Substitutions in a minibinder against a DUF1488 domain-containing protein

The starting design was a 63-residue minibinder, modelled with its first helix, third helix and an adjoining loop against a DUF1488 domain-containing protein from Pseudomonadota. All structures and binding changes here were computational predictions, not experimental observations.

Target sequence, possibly one domain of the protein: MEIKFEKKEAYDINNEGLLFDALVDGEKVTCVATREALWEGLEGDQVLSLQAAFEAGQERIQDAARVLIADGVQRSHGLEDLPQPVVVKRAHIAVV

Starting binder: GEEREIERALRFIYELIYEEYGKPLEEFVKSPGAEEKLRELLKNTNLTAEEAERIARRVLARR

This is the structural model for those sequences.
Amino acid sequence: MEIKFEKKEAYDINNEGLLFDALVDGEKVTCVATREALWEGLEGDQVLSLQAAFEAGQERIQDAARVLIADGVQRSHGLEDLPQPVVVKRAHIAVV
Amino acid sequence: GEEREIERALRFIYELIYEEYGKPLEEFVKSPGAEEKLRELLKNTNLTAEEAERIARRVLARR
Repeated sequence: MEIKFEKKEAYDINNEGLLFDALVDGEKVTCVATREALWEGLEGDQVLSLQAAFEAGQERIQDAARVLIADGVQRSHGLEDLPQPVVVKRAHIAVV
Repeated sequence: GEEREIERALRFIYELIYEEYGKPLEEFVKSPGAEEKLRELLKNTNLTAEEAERIARRVLARR
């Protein structure tokens, strides 16, 4: 399973975070990094914009998303059944 | 309820306006090009067109 990430982000108003896309074996999977993950999980300054926090912690956010996607695919019996968006929370970043 | 969800969304939008444009809401809505800037911000969200229009009307009503 090969997972890559696209460079385009958008705001998730309902989850108060940033949406970003993974390509999992060429298939798009929508992810979101919550505001709490961006500001608190990355030890970030809460005055940074969400975009700036995402850029500063991008590798950690993407690594957490890789784990969540891999675990989710296994539990869902395939990518087609993976619940989306895949939500990267503060706890997912803090366990590294 | 629904009004709480809308108000939460508006509060987050107000924070995004401040981060992007450096202005509190009351100053932003009176600035030149505010409607165009707001609609551009809302296009960069996961809102539906109907939701975005409802949000835009509420924000601009404060002019």

Target residues are marked as such below; all others belong to the binder. On helix 1, F12 lay against target I13, E16, R35 and L50, and E15 formed a salt bridge with target R35. Binder I13 touched target I13, L16 met target Y11, and E19 met target S49. On helix 3, L41 rested on target Y11, while N44 touched target A10 and shared a backbone hydrogen bond with target Y11. In the loop, T45 and L47 contacted target I13. Between them, N46 hydrogen-bonded to target D12 and the backbone of target Y11 and I13, and also touched target L19. This design was the first reference, meaning the best design so far, from which each mutant was made.

1. E19Q+T45N came out far behind the reference in the prediction. E19 had touched target S49 and T45 target I13, but the mutant could not be placed reliably. Either the lost charge on helix 1 or the lost threonine methyl in the loop could have been responsible.

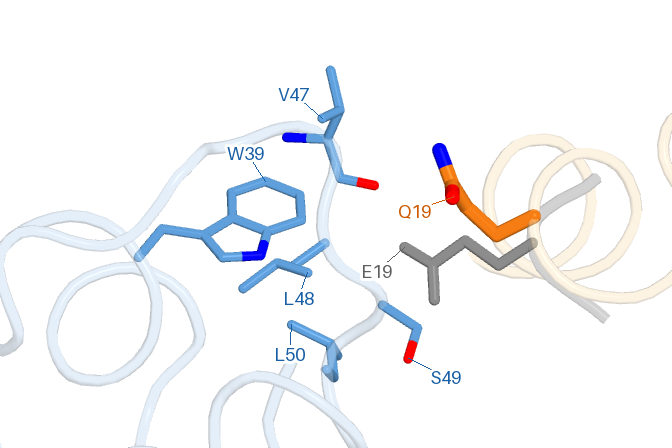
E19Q overlaid on the reference pose, with the old side chain in gray, the new one in orange and target residues, including L48, S49 and L50, in blue. These views use one predicted model apiece and draw its polar contacts as dashes; only those that persist from model to model count as bonds in the text.

2. F12Y+N46M was predicted to bind much worse, and no dependable pose emerged. Tyrosine added a hydroxyl to a ring already surrounded by target side chains, while methionine removed the loop amide beside target D12 and I13. Their effects could not be separated.

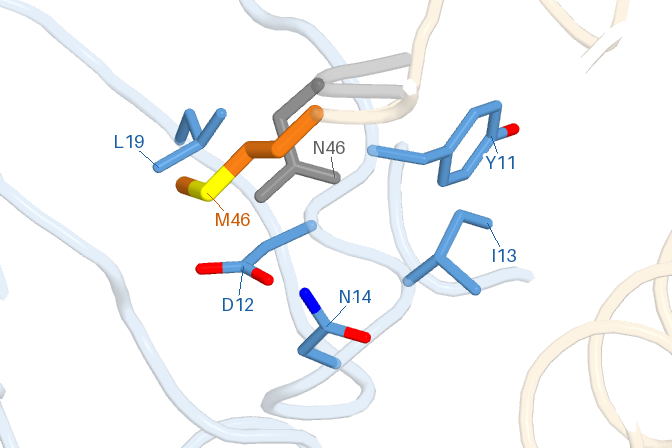
N46M superimposed on the reference pose near target Y11, D12 and I13.

3. N46L alone produced a large predicted loss and left the binding mode uncertain. Leucine is close to asparagine in size, but its side chain cannot form hydrogen bonds. This suggested that the polar contacts with target D12 and the backbone of target I13 helped anchor the loop.

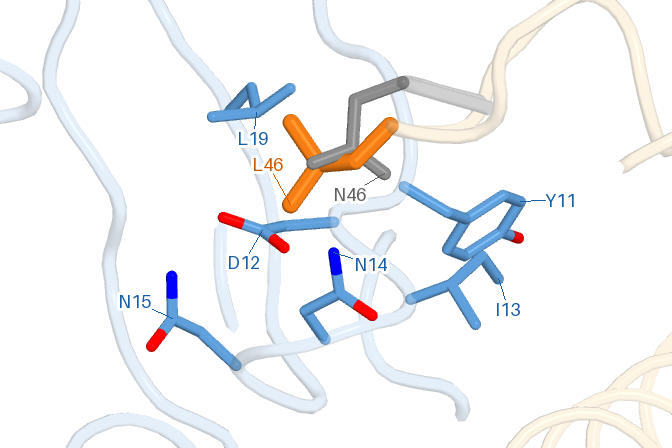
N46L laid onto the reference pose beside target D12, I13 and L19.

4. N44V+N46Y was predicted to be severely damaging. Both original residues had made backbone hydrogen bonds with target Y11, and the mutant had no convincing placement. A bulky ring probably could not reproduce the bonding of the small N46 amide, although valine may also have contributed.

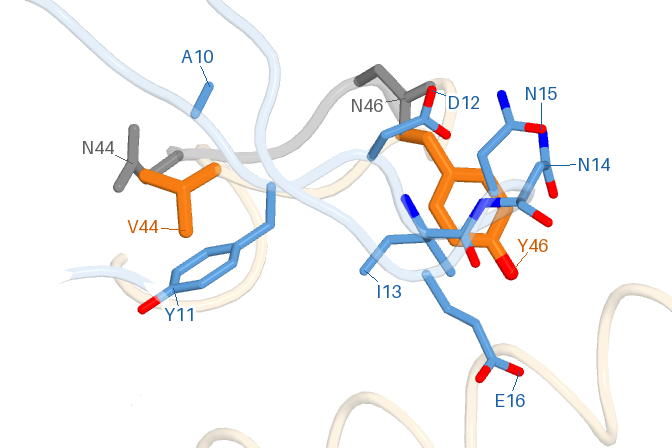
N46Y and N44V on the reference pose, alongside target A10, Y11, D12 and I13.

5. L16I+N44V was predicted to be tolerated, about level with the reference, and was not carried forward. I16 still contacted target Y11. V44 kept the backbone hydrogen bond and leaned on target Y11 instead of target A10, while F12 also reached target Y11. This tolerance made N46Y the likelier cause of the previous loss.

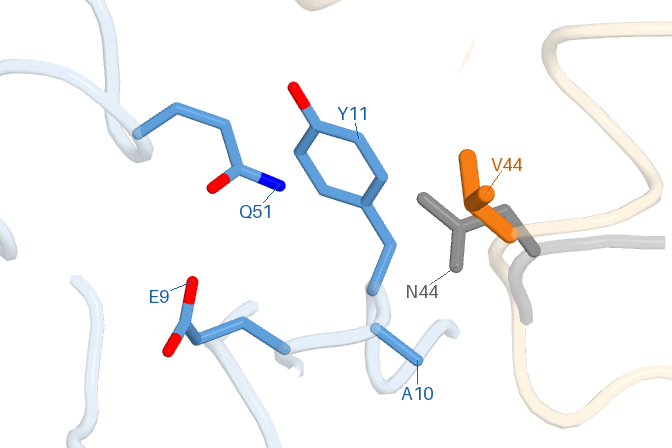
N44V with target E9, A10, Y11 and Q51.

6. E19D+N44K came out far ahead in the prediction and became the reference. D19 stayed against target S49 and gained a hydrogen bond to the backbone of target L50, plausibly because the shorter side chain positioned its carboxylate better. K44 retained the backbone bond to target Y11 and now lay against that residue. Contacts of L41 with target Y11 and N46 with target L19 disappeared. Neither substitution was tried alone, so the credit belonged to the pair.

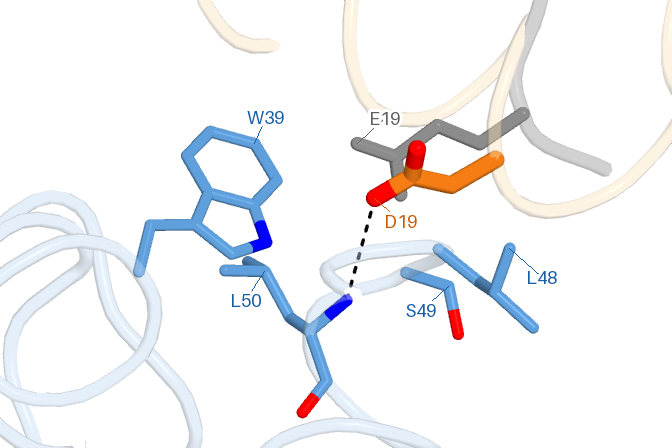
E19D beside target W39, L48, S49 and L50.

7. E15F+E20V was predicted to bind better, and both helix 1 substitutions joined the reference. F15 exchanged the salt bridge for packing against target R35, W39 and L50. V20 gave up the hydrogen bonds E20 had made to target Y11 and Q51, and only grazed the tyrosine. Covering a largely nonpolar patch with an aromatic ring may have outweighed those polar losses, though the contribution of F15 was not isolated.

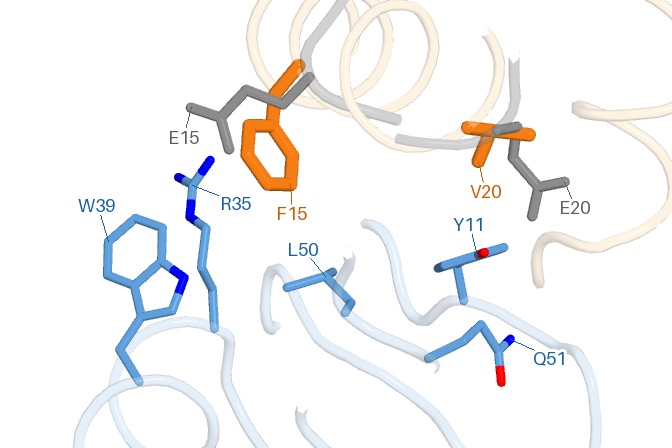
E15F and E20V with target Y11, R35, W39, L50 and Q51.

8. D19L+L41N brought a large predicted loss, with no trustworthy pose. Leucine could not accept the hydrogen bond from the backbone of target L50. Asparagine made position 41 polar where leucine, in the current reference, again touched target Y11. Either change could have hurt.

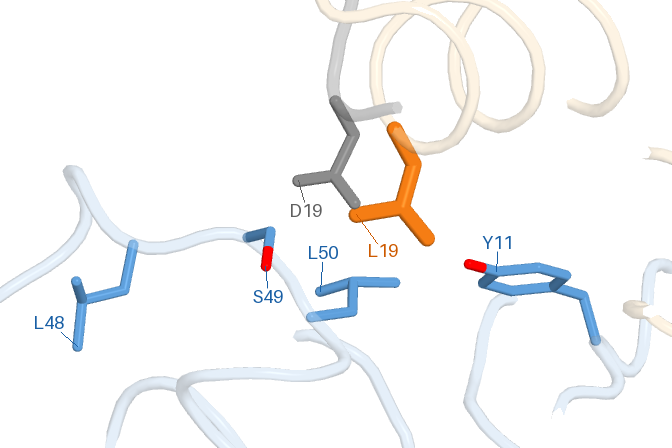
D19L overlaid on the reference pose near target L48, S49 and L50.

9. With L47W, the binder was predicted to bind much worse. The new loop residue still contacted target I13, and N46 regained its contact with target L19, so the contacts did not explain the result. The large indole may have been hard for the loop to accommodate.

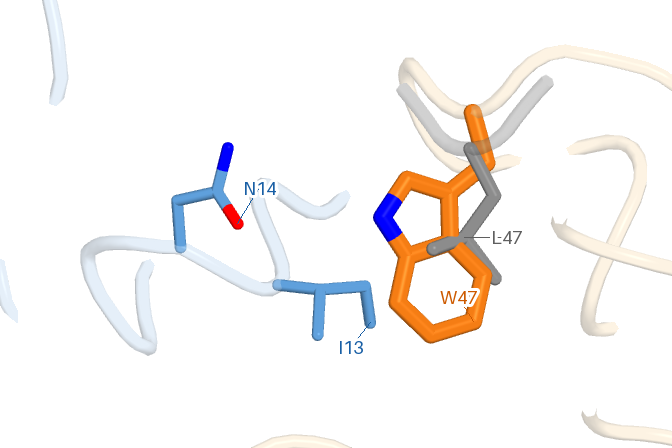
L47W next to target I13 and N14.

10. D19S fell far behind in the prediction. Serine made no persistent contact, losing both the packing against target S49 and the hydrogen bond to the backbone of target L50. Its shorter, neutral side chain apparently could not stand in for the carboxylate.

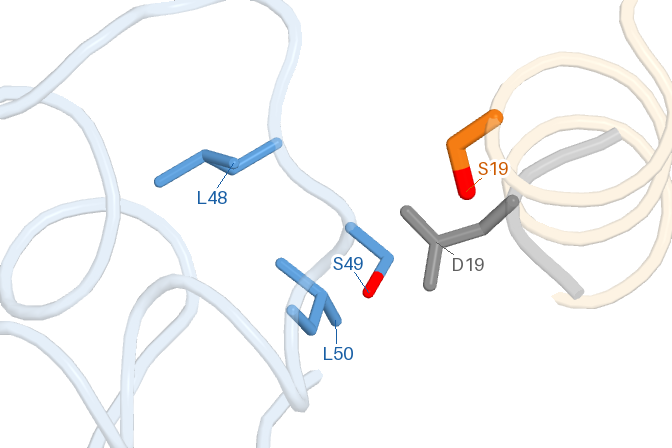
D19S with target L48, S49 and L50.

11. F15E+L16V was predicted to be highly damaging, and its placement was unresolved. It removed the ring covering target R35, W39 and L50 and shortened the side chain facing target Y11. Glutamate had been compatible with the earlier poses, so valine, which also favors helices less than leucine does, may have added to the loss.

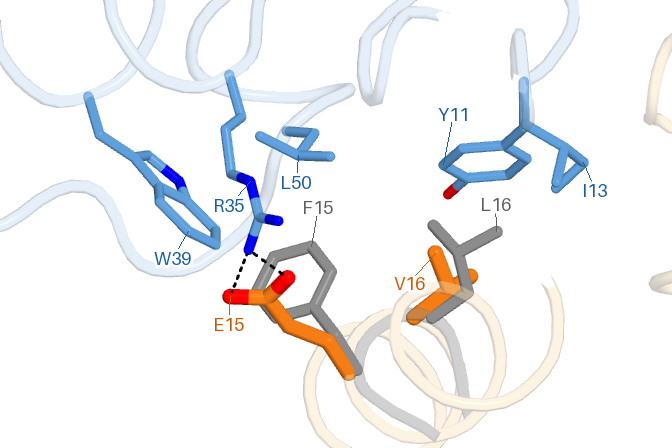
F15E and L16V with target Y11, R35, W39 and L50.

12. For L16M+D19K, the predicted loss was large and no reliable complex was obtained. Lysine replaced the short hydrogen-bond acceptor near target L50 with a long, positively charged donor, a likely mismatch. The effect of a more flexible methionine against target Y11 remained unknown.

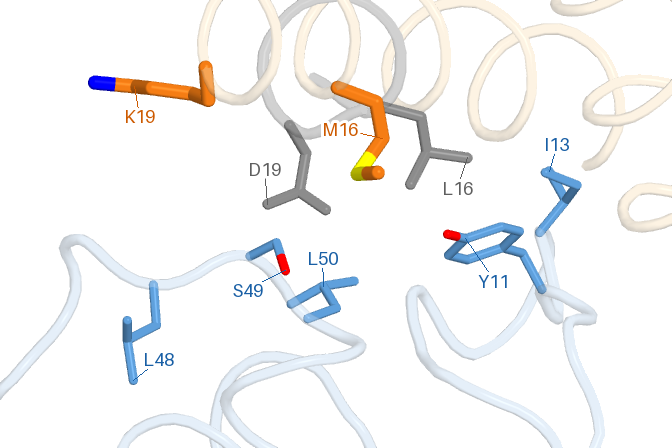
D19K and L16M superimposed on the reference pose near target Y11, S49 and L50.

13. L16I+L41Y was predicted to bind far worse. Both leucines had contacted target Y11, and the mutant found no well-defined pose. Because L16I had been tolerated in mutant 5, albeit in another background, crowding by tyrosine at position 41 seemed the likelier cause.

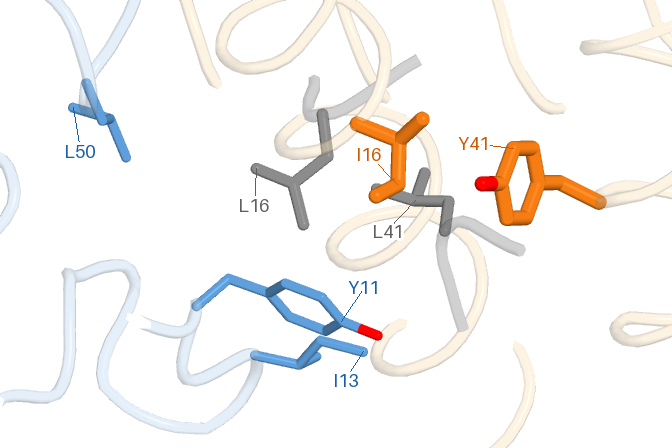
L16I and L41Y near target Y11, I13 and L50.

14. L16T+D19S also came out far behind in the prediction, without a credible placement. D19S had been enough for a large loss by itself. Threonine offered less nonpolar surface to target Y11, but any additional cost could not be distinguished.

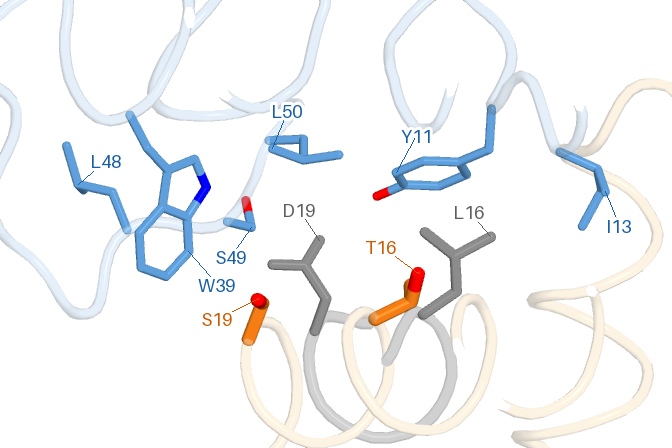
D19S and L16T with target Y11, S49 and L50.

15. F12D was predicted to be severely damaging and left the pose in doubt. The reference phenylalanine lay against target I13, E16 and R35. Aspartate removed that broad packing surface and probably brought a negative charge unfavorably close to target E16.

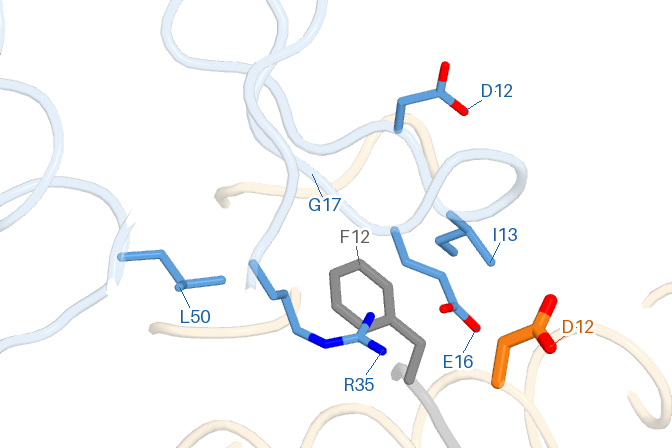
F12D among target I13, E16, R35 and L50.

16. L16Y+K44N gave a large predicted loss, and the model could not settle on a pose. In the current reference, K44 formed a salt bridge with target E9, which asparagine could not supply. Tyrosine at position 16 may also have crowded target Y11, so the cause remained ambiguous.

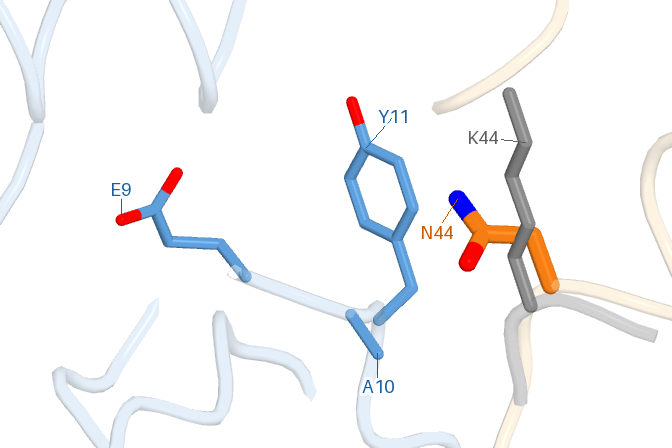
K44N beside target E9, A10 and Y11.

17. F12R was predicted to bind worse. Arginine kept contact with target I13 and E16, formed a salt bridge with the latter, and hydrogen-bonded to the backbone of target I13 and N14. V20 gained contact with target Y11, and N46 with target L19. However, neither R12 nor F15 now rested on target R35. Arginine seemed to suit this site better than aspartate, but its polar bonds apparently did not repay the lost aromatic packing.

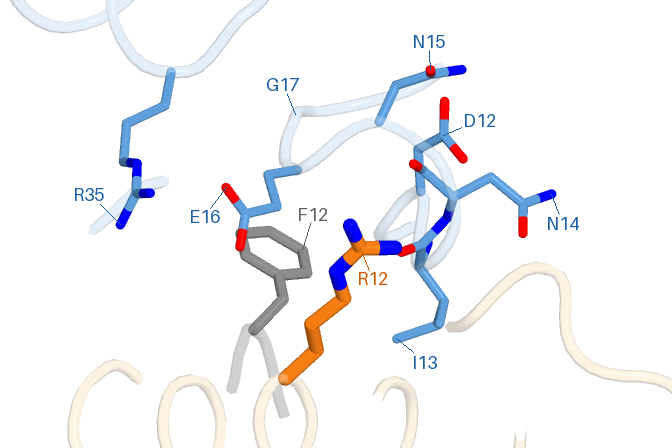
F12R with target I13, N14, E16 and R35.

18. A9K was predicted to be advantageous and was kept. Alanine on helix 1 had scarcely reached target I13, whereas lysine lay against it. The longer side chain probably helped by covering more of the isoleucine with its methylene groups.

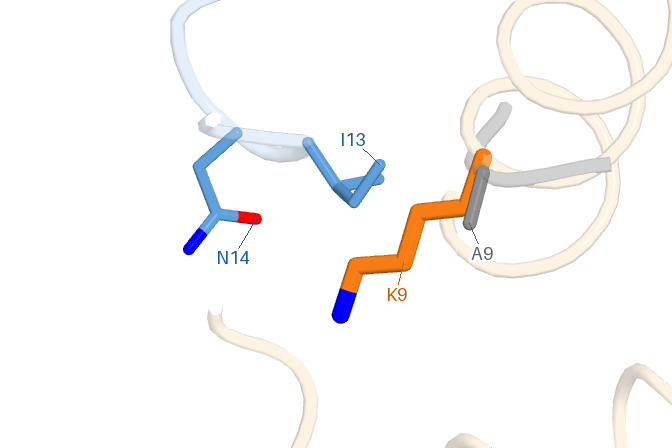
A9K next to target I13 and N14.

The best design overall was A9K+E15F+E19D+E20V+N44K, which was predicted to bind much better than the starting design and had a confidently modelled interface.

Final binder: GEEREIERKLRFIYFLIYDVYGKPLEEFVKSPGAEEKLRELLKKTNLTAEEAERIARRVLARR

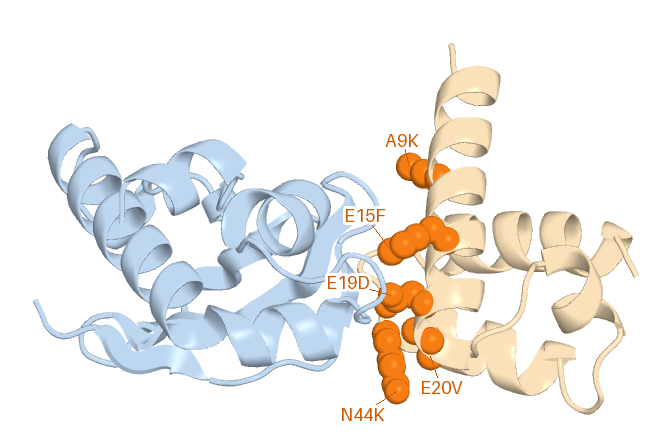
The whole final complex, with the target in pale blue, the binder in pale orange and side chains that differ from the start as orange spheres.

For this target, the predictions favored a helix that combined nonpolar packing with a well-placed polar anchor. Phenylalanine suited position 12, against target I13, E16 and R35, and position 15, against target R35, W39 and L50, although the evidence for 15 came from paired substitutions. Aspartate was preferred at position 19, where it bonded to the backbone of target L50. Leucine or isoleucine at position 16 covered target Y11, and lysine at position 9 reached target I13. In the final model, R8 also hydrogen-bonded to target I13 and N14 and formed a salt bridge with target E16, but it was never varied.

Across helix 3 and the loop, the predictions favored keeping L41, the backbone hydrogen bonds from positions 44 and 46 to target Y11, and the asparagine at 46 beside target D12. Lysine at 44 was favored together with D19, and T45 and L47 completed the packing around target I13. The clearest changes to avoid were a charge at 12, serine at 19, leucine at 46 and tryptophan at 47, each predicted to be damaging on its own. Paired substitutions also argued, less directly, against a nonpolar or positive side chain at 19, other replacements at 46, and polar or bulky residues at 16 and 41.